# A nanobody against the copper chaperone PCu(A)C, variant by variant

The starting design is a 112-residue nanobody (VHH) that sits against several strands and adjoining loops of its target, the copper chaperone PCu(A)C from Thermaceae. Every structure and every effect on binding described here is a computational prediction, not a measurement.

Target sequence: MRWTALLVLMGVALAQPLRLEQGWVRRVPGDVTAAYMVLYNPGDRPVRIVGASSPIASRVEFHQTTRGGHDHHADLSAMRRVAALVVPARGRLEVLPGGYHLMLYGLREKNPRPLQEGQRVAITLRLEGGGSVTFSLPVETR

Starting design: EVQLVESGGGLVQAGGSLRLSCVASGIILGLHLMAWYRQPPGNERDWVATIFKSIINYADSVKGRFTVSRDNAKNTLYLQMNSLEPEDTATYYCWDLFLDIWGQGTLVTVSS

Modelled complex:
Amino acid sequence: MRWTALLVLMGVALAQPLRLEQGWVRRVPGDVTAAYMVLYNPGDRPVRIVGASSPIASRVEFHQTTRGGHDHHADLSAMRRVAALVVPARGRLEVLPGGYHLMLYGLREKNPRPLQEGQRVAITLRLEGGGSVTFSLPVETR
Amino acid sequence: EVQLVESGGGLVQAGGSLRLSCVASGIILGLHLMAWYRQPPGNERDWVATIFKSIINYADSVKGRFTVSRDNAKNTLYLQMNSLEPEDTATYYCWDLFLDIWGQGTLVTVSS
């Protein structure tokens, strides 16, 4: 009698690197708009987001609105492109008006009609180290 | 404190022209995505135009008649409105996408 060992591969679902807690694409009828989201990192290591894409846009950039200089008297709001976003370990990143933005360009080239209220838009975030995550966000006037 | 203050509205006859201004404080206006919206009496706000860097877009209803521009030295956004029609009667607002802030608006009335 030969004993055949059955290896039971217990499927361990890989923990999602990021969870979407809220998000939307702002309904602005021009060629440029912004996407917003709150991202939760359930893991023990920071997650760096190094790029983004969407079928509705030819290009996606990360931007940050800043208010005043570090320890200085400058109170002017400035807008700067940033190369990466970081979601802290066991923490959240807020991409919201007044702070970070995902800027979506080329909307008119990619979309024959303006985006509609409630339309679902895919946003793919590229992670440092080669992975990605995709979320479906509604288009909203807010 | 950030503020957007519109001015230049008034009563004008159809076929006439007006230039609206939006003076910004607390931002570097040329680095923000700015827009003009309008709210006709008894209606919702309608998009008019958007400007961000060199990217400018207009609503179809105003294209060819309205021109958005800015003067970075004065931190001011402009809306030049030509060939005005009674349907252009509205309160005109400037808006900053990044901060989600609005001015209080300036009323334009176009008479027949």

Residues are numbered sequentially along each chain, not by an antibody scheme, and all substitutions are in the binder.

All three binding loops (CDRs) meet the target. CDR1 hydrogen-bonds to the backbone of target Ser77. In CDR2, Phe52 rests on target Met103 and Tyr105, while Asn57 reaches target Asp31. In CDR3, Phe98 lies against target Met79, His101 and Met103, and Asp100 forms a salt bridge with target Arg26. Each variant is compared with its parent, the best design up to that point.

## p.Leu97Phe and p.Phe98Leu

Swapping these CDR3 neighbours gives a poorer predicted binder. Phe97 adds contacts with target Thr33, Ala34 and Met103, but Leu98 loses target Met103 and the backbone hydrogen bond to target Gly98. The losses may outweigh the gains, although neither substitution is isolated. The parent stays.

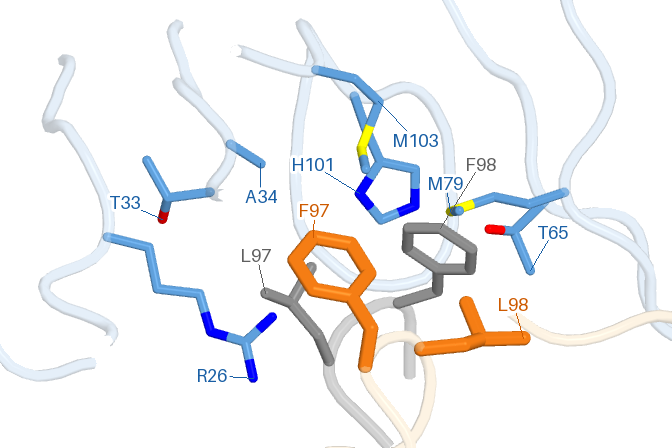
p.Leu97Phe and p.Phe98Leu near target Arg26, Met79, His101 and Met103, with old side chains gray, new ones orange and target residues blue. Throughout, dashed lines are the polar contacts of just the one model drawn; only those that persist from model to model count as bonds in the text.

## p.Leu99Gln

Predicted binding is essentially unchanged by p.Leu99Gln. This CDR3 leucine only grazes target Thr65, Arg67, Ser77 and Gly98, whereas glutamine hydrogen-bonds to that serine. One polar contact apparently adds little, perhaps because it replaces bonds to water, and the substitution is not kept.

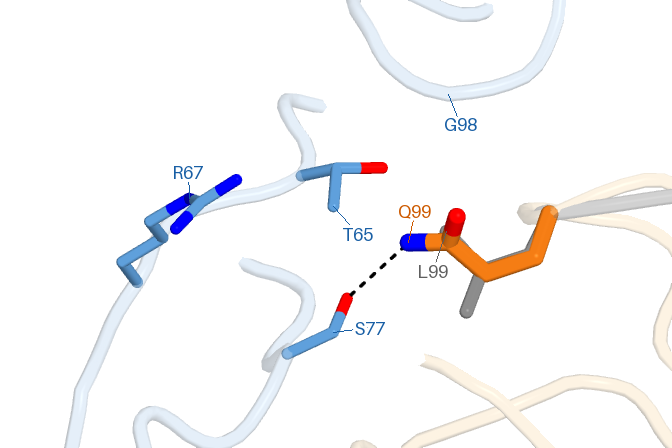
p.Leu99Gln beside target Thr65, Arg67, Ser77 and Gly98.

## p.Asn57His

The p.Asn57His variant is predicted to bind far worse. In CDR2, asparagine fits against target Gly30 and Asp31 and hydrogen-bonds to the latter's backbone. Histidine touches target Asp31 and Arg108 but lacks that bond, and binder Leu97 loses contact with target Arg26. The ring probably cannot reproduce the smaller amide's geometry, and Asn57 stays.

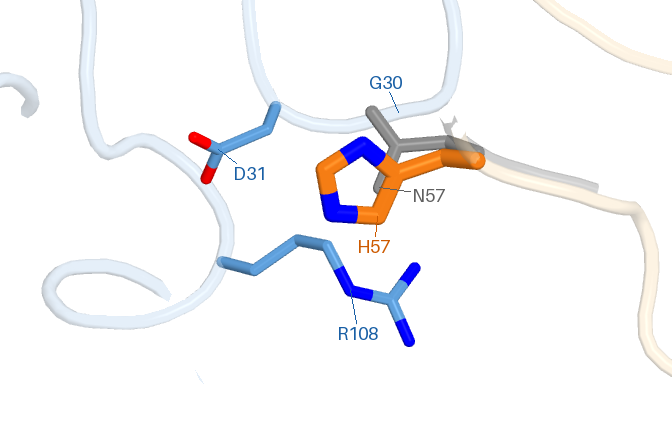
p.Asn57His with target Gly30, Asp31 and Arg108.

## p.Ile27Val, p.Leu99Ala and p.Asp100Gln

Together these substitutions are predicted to diminish binding greatly. In CDR1, Val27 preserves the contact with target Ser77. In CDR3, Ala99 makes no lasting contact, and Gln100 trades the salt bridge with target Arg26 for packing against target Pro97. Losing the charge pair is a plausible cause, though the shorter residue 99 may contribute. None is kept.

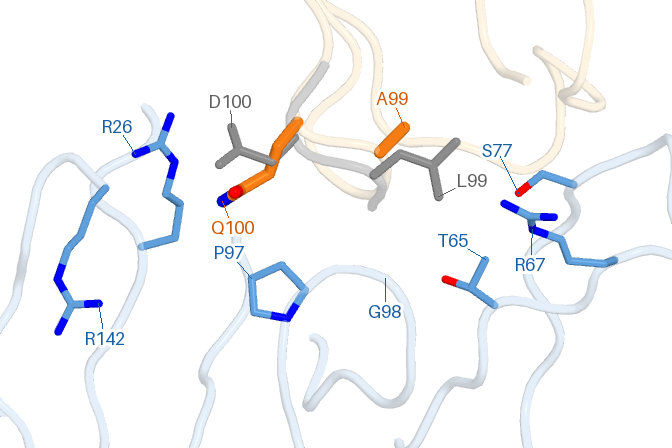
p.Asp100Gln and p.Leu99Ala near target Arg26, Ser77 and Pro97.

## p.Leu99Tyr

The p.Leu99Tyr substitution is predicted to boost binding. Where leucine skims the surface, tyrosine lies against target Thr65, Ser77 and Gly98 and hydrogen-bonds to the serine. Binder Leu97 also gains contacts with target Ala34 and Met103. Since glutamine bonds to the same serine without benefit, the ring's packing likely makes the difference. This variant becomes the parent.

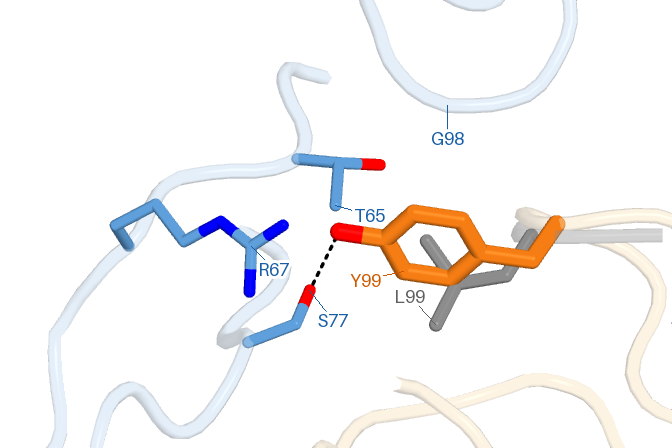
p.Leu99Tyr among target Thr65, Arg67, Ser77 and Gly98.

## p.His32Tyr, p.Ile55Val and p.Leu97Phe

This combination is a much poorer predicted binder. Tyr32 in CDR1 is as marginal as the parent's histidine, Val55 in CDR2 loses target Val32 and Tyr105, and Phe97 again broadens its contacts. The whole nanobody shifts, breaking the backbone bonds from binder Gly26 and Ile28 to target Ser77. That shift may explain the result but cannot be assigned to one substitution. The parent stands.

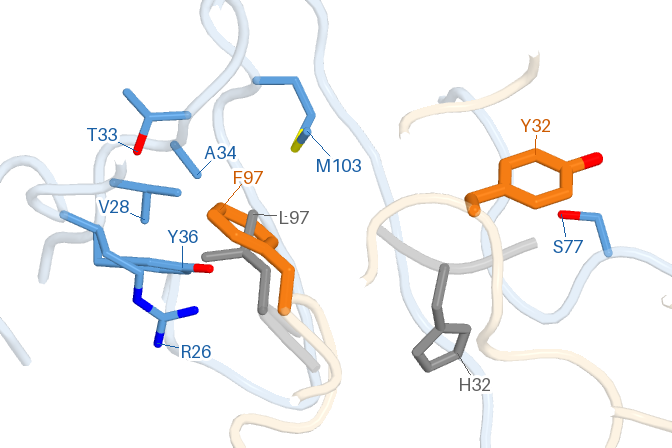
p.Leu97Phe and p.His32Tyr with target Arg26, Ala34, Ser77 and Met103.

## p.Lys53Glu, p.Ser54Asp and p.Phe98His

With these three substitutions, the nanobody is predicted to bind better. In CDR2, Glu53 hydrogen-bonds to target Tyr105, which lysine only brushes, while residue 54 remains out of contact. His98 retains the phenylalanine's contacts and adds a hydrogen bond, involving backbone, with target His101. Either new bond could be responsible, and all three substitutions carry forward.

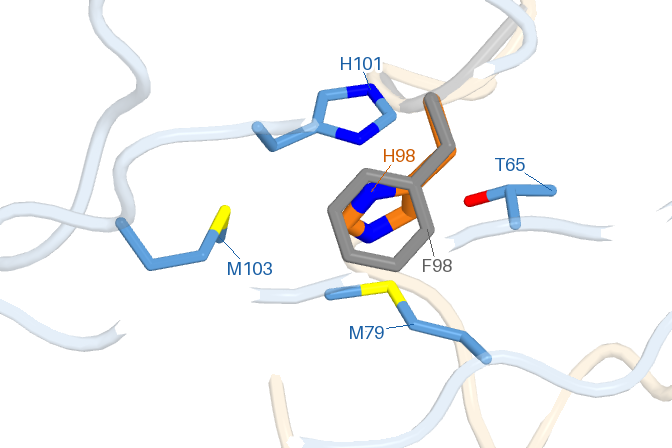
p.Phe98His beside target Thr65, Met79, His101 and Met103.

## p.Thr50Leu and p.Asp100Glu

This pair yields a better predicted binder. Thr50 in CDR2 hardly reaches the target, whereas leucine settles against target Gly30 and Val32. Glu100 keeps the salt bridge to target Arg26 and now packs against both it and target Arg142. Binder Tyr58 and Leu97 gain backbone hydrogen bonds with target Arg108 and Tyr36, respectively. Extra reach may help at either position, and both substitutions join the parent.

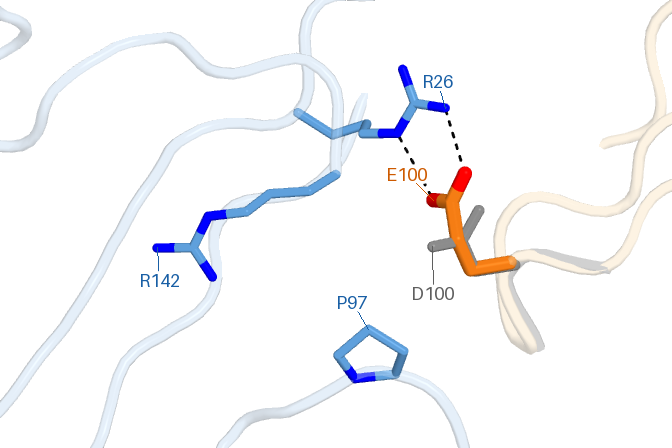
p.Asp100Glu with target Arg26, Pro97 and Arg142.

## p.Leu31Thr and p.His98Ser

These substitutions leave predicted binding about level. In CDR1, Thr31 turns a glancing contact into packing with target Ala78 and Met79 and bonds to the latter's backbone. Ser98 gives up the ring's packing but hydrogen-bonds to target Thr65 and His101 and retains the backbone bond to target Gly98. Gains and losses may balance, and neither change is adopted.

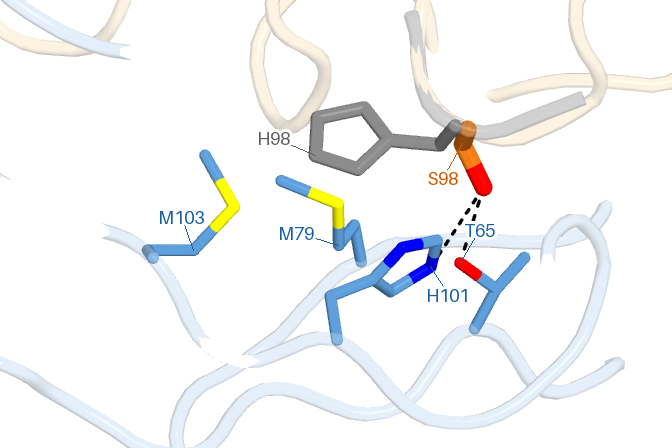
p.His98Ser near target Thr65, Met79, His101 and Met103.

## p.Ile28Ser

The p.Ile28Ser variant is predicted to bind about as well as the parent. This CDR1 position loses its packing against target Leu76 but keeps its backbone bond to target Ser77, suggesting that the main chain matters more than the side chain here. Ile28 is retained.

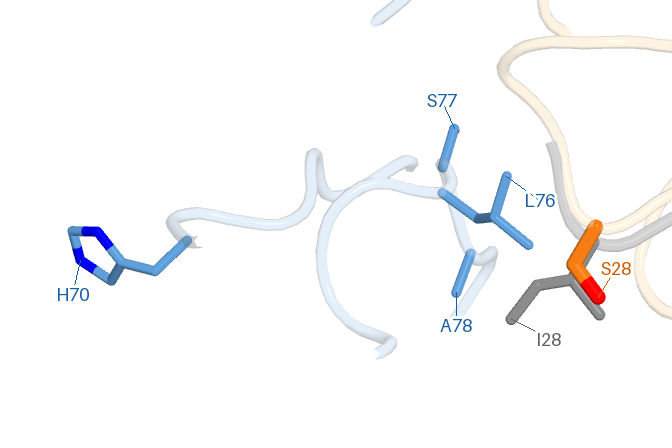
p.Ile28Ser beside target Leu76, Ser77 and Ala78.

## p.Ile27Trp

Little changes in predicted binding with p.Ile27Trp. Isoleucine lightly touches target Leu76 and Ser77, and tryptophan merely brushes the serine. The large ring seems to find no surface to bury itself against, and it is not carried forward.

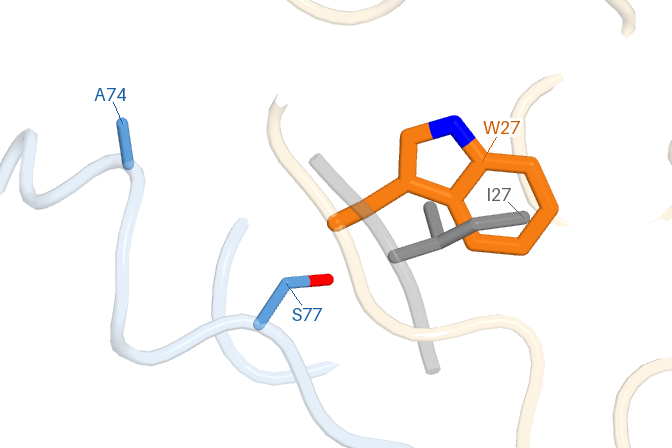
p.Ile27Trp with target Ala74 and Ser77.

## p.Tyr99Asp

The p.Tyr99Asp substitution is predicted to diminish binding. Aspartate still hydrogen-bonds to target Ser77, but the packing against target Thr65, Ser77 and Gly98 disappears. As with glutamine, a polar group alone appears unable to match the ring. The parent keeps Tyr99.

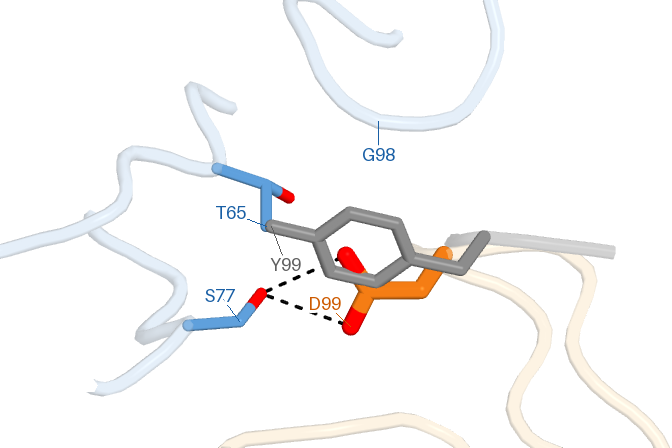
p.Tyr99Asp near target Thr65, Ser77 and Gly98.

## p.Ile28Val, p.Glu53Met and p.Asn57Ser

This variant is predicted to bind worse. Val28 loses the backbone bond to target Ser77. Met53 removes a like-charge pairing with target Glu61, but also the hydrogen bond and packing with target Tyr105. Ser57 keeps the bond to target Asp31 while shedding asparagine's packing. Any of these losses could matter, and the parent is unchanged.

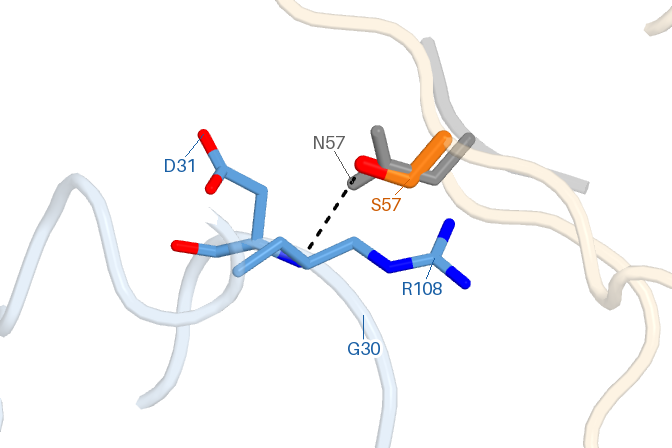
p.Asn57Ser beside target Gly30, Asp31 and Arg108.

## p.Gly26Tyr, p.Leu31Lys and p.Leu50Phe

A far poorer predicted binder results from this trio. Tyr26 lacks glycine's backbone bond to target Ser77, and binder Ile28 loses its own. Lys31 stays peripheral. Phe50 leaves target Val32 for target Val28 and Asp31, and binder Glu53 no longer bonds to target Tyr105. Added bulk at 26 or 50 may unseat the loops. All three are dropped.

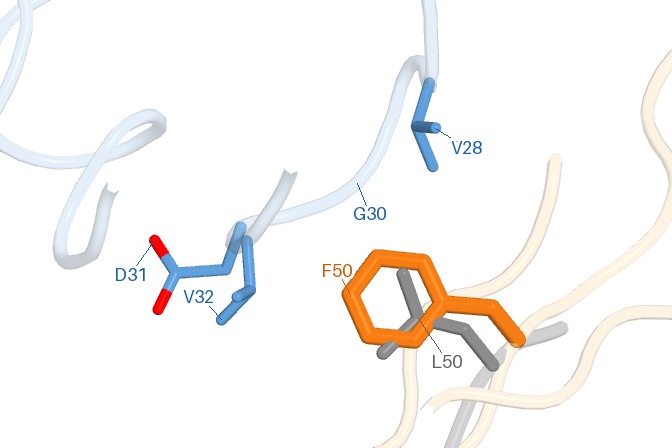
p.Leu50Phe among target Val28, Gly30, Asp31 and Val32.

## p.Asp54Gly

Predicted binding holds steady with p.Asp54Gly. Neither residue makes a stable target contact, which suggests that the earlier gain involving Asp54 owes more to Glu53, His98 or both. The parent remains as it is.

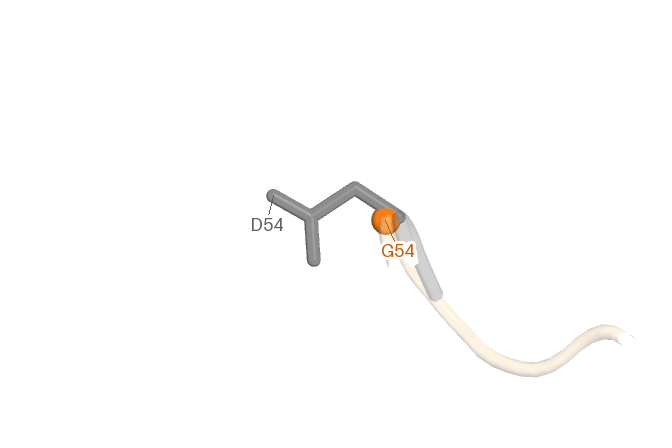
p.Asp54Gly, with no target residue near enough to draw.

## p.Leu31Thr

On its own, p.Leu31Thr gives a comparable predicted binder and is not kept. Threonine again packs against target Met79 and bonds to its backbone, where leucine scarcely touches. The contacts do not explain why this brings no benefit.

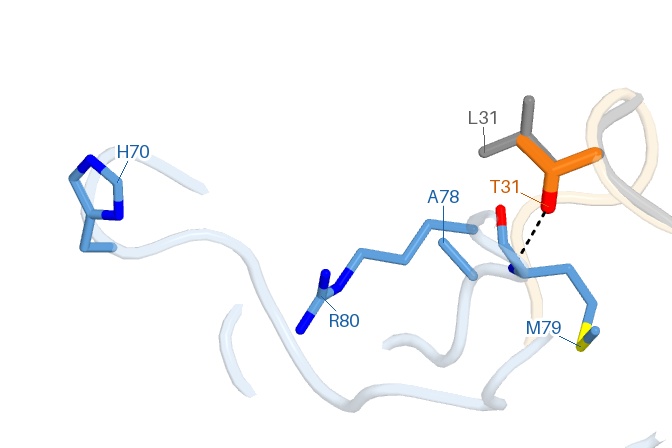
p.Leu31Thr near target Ala78, Met79 and Arg80.

## p.Tyr99Ala

With p.Tyr99Ala, the nanobody is predicted to bind much worse. Alanine loses both the ring's packing and the hydrogen bond to target Ser77, and new CDR1 contacts with that serine do not compensate. The drop exceeds that for aspartate, which keeps the bond, so both features probably contribute. Tyr99 stays.

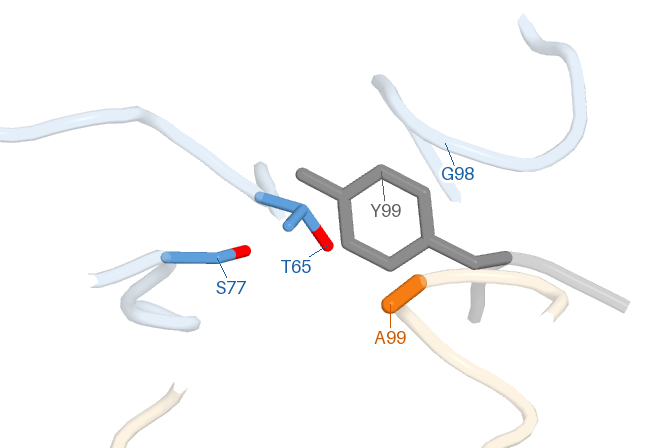
p.Tyr99Ala with target Thr65, Ser77 and Gly98.

## The final design

The best design overall carries p.Thr50Leu, p.Lys53Glu, p.Ser54Asp, p.Phe98His, p.Leu99Tyr and p.Asp100Glu. It is predicted to bind far better than the starting design, and its interface is modelled with confidence.

Final sequence: EVQLVESGGGLVQAGGSLRLSCVASGIILGLHLMAWYRQPPGNERDWVALIFEDIINYADSVKGRFTVSRDNAKNTLYLQMNSLEPEDTATYYCWDLHYEIWGQGTLVTVSS

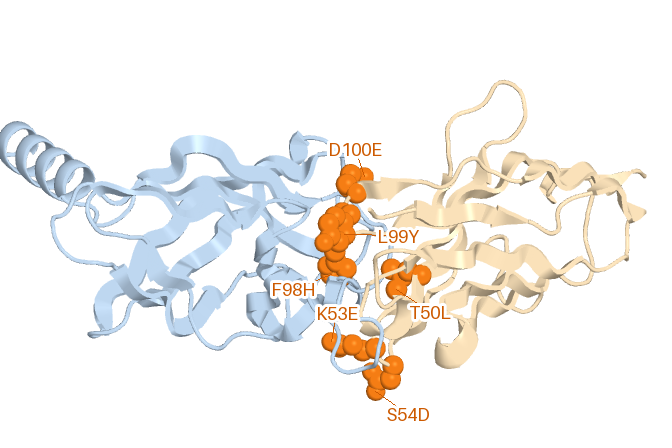
The final complex, with the target pale blue, the binder pale orange and side chains that differ from the start as orange spheres.

## What this target wants from a binder

The predictions most clearly favor two binder residues, each tested alone. Tyr99 combines ring packing with a hydrogen bond around target Ser77, and Asn57 fits a compact amide against the target's Gly30–Asp31 loop.

Evidence from combined substitutions is less direct. It favors an acid at binder position 100, preferably glutamate, facing target Arg26, along with leucine at 50 against target Val32 and a hydrogen-bonding glutamate at 53 beside target Tyr105. Histidine suits position 98, though serine is tolerated alongside Thr31, and both preserve the backbone bond to target Gly98. Binder Leu33, Trp47, Phe52 and Trp95 supply hydrophobic contacts whose importance remains untested.

CDR1 appears to contribute mainly through backbone bonds from Gly26 and Ile28 to target Ser77, since every variant that loses one is a poorer predicted binder. By contrast, the single substitutions tried at binder positions 27, 28, 31 and 54 make little difference.

The predictions disfavor removing the ring at 99 or placing histidine at 57. With less certainty, they also argue against neutralizing position 100 and against large aromatic residues at 26, 50 or 97, which appear only in variants that lose existing backbone hydrogen bonds.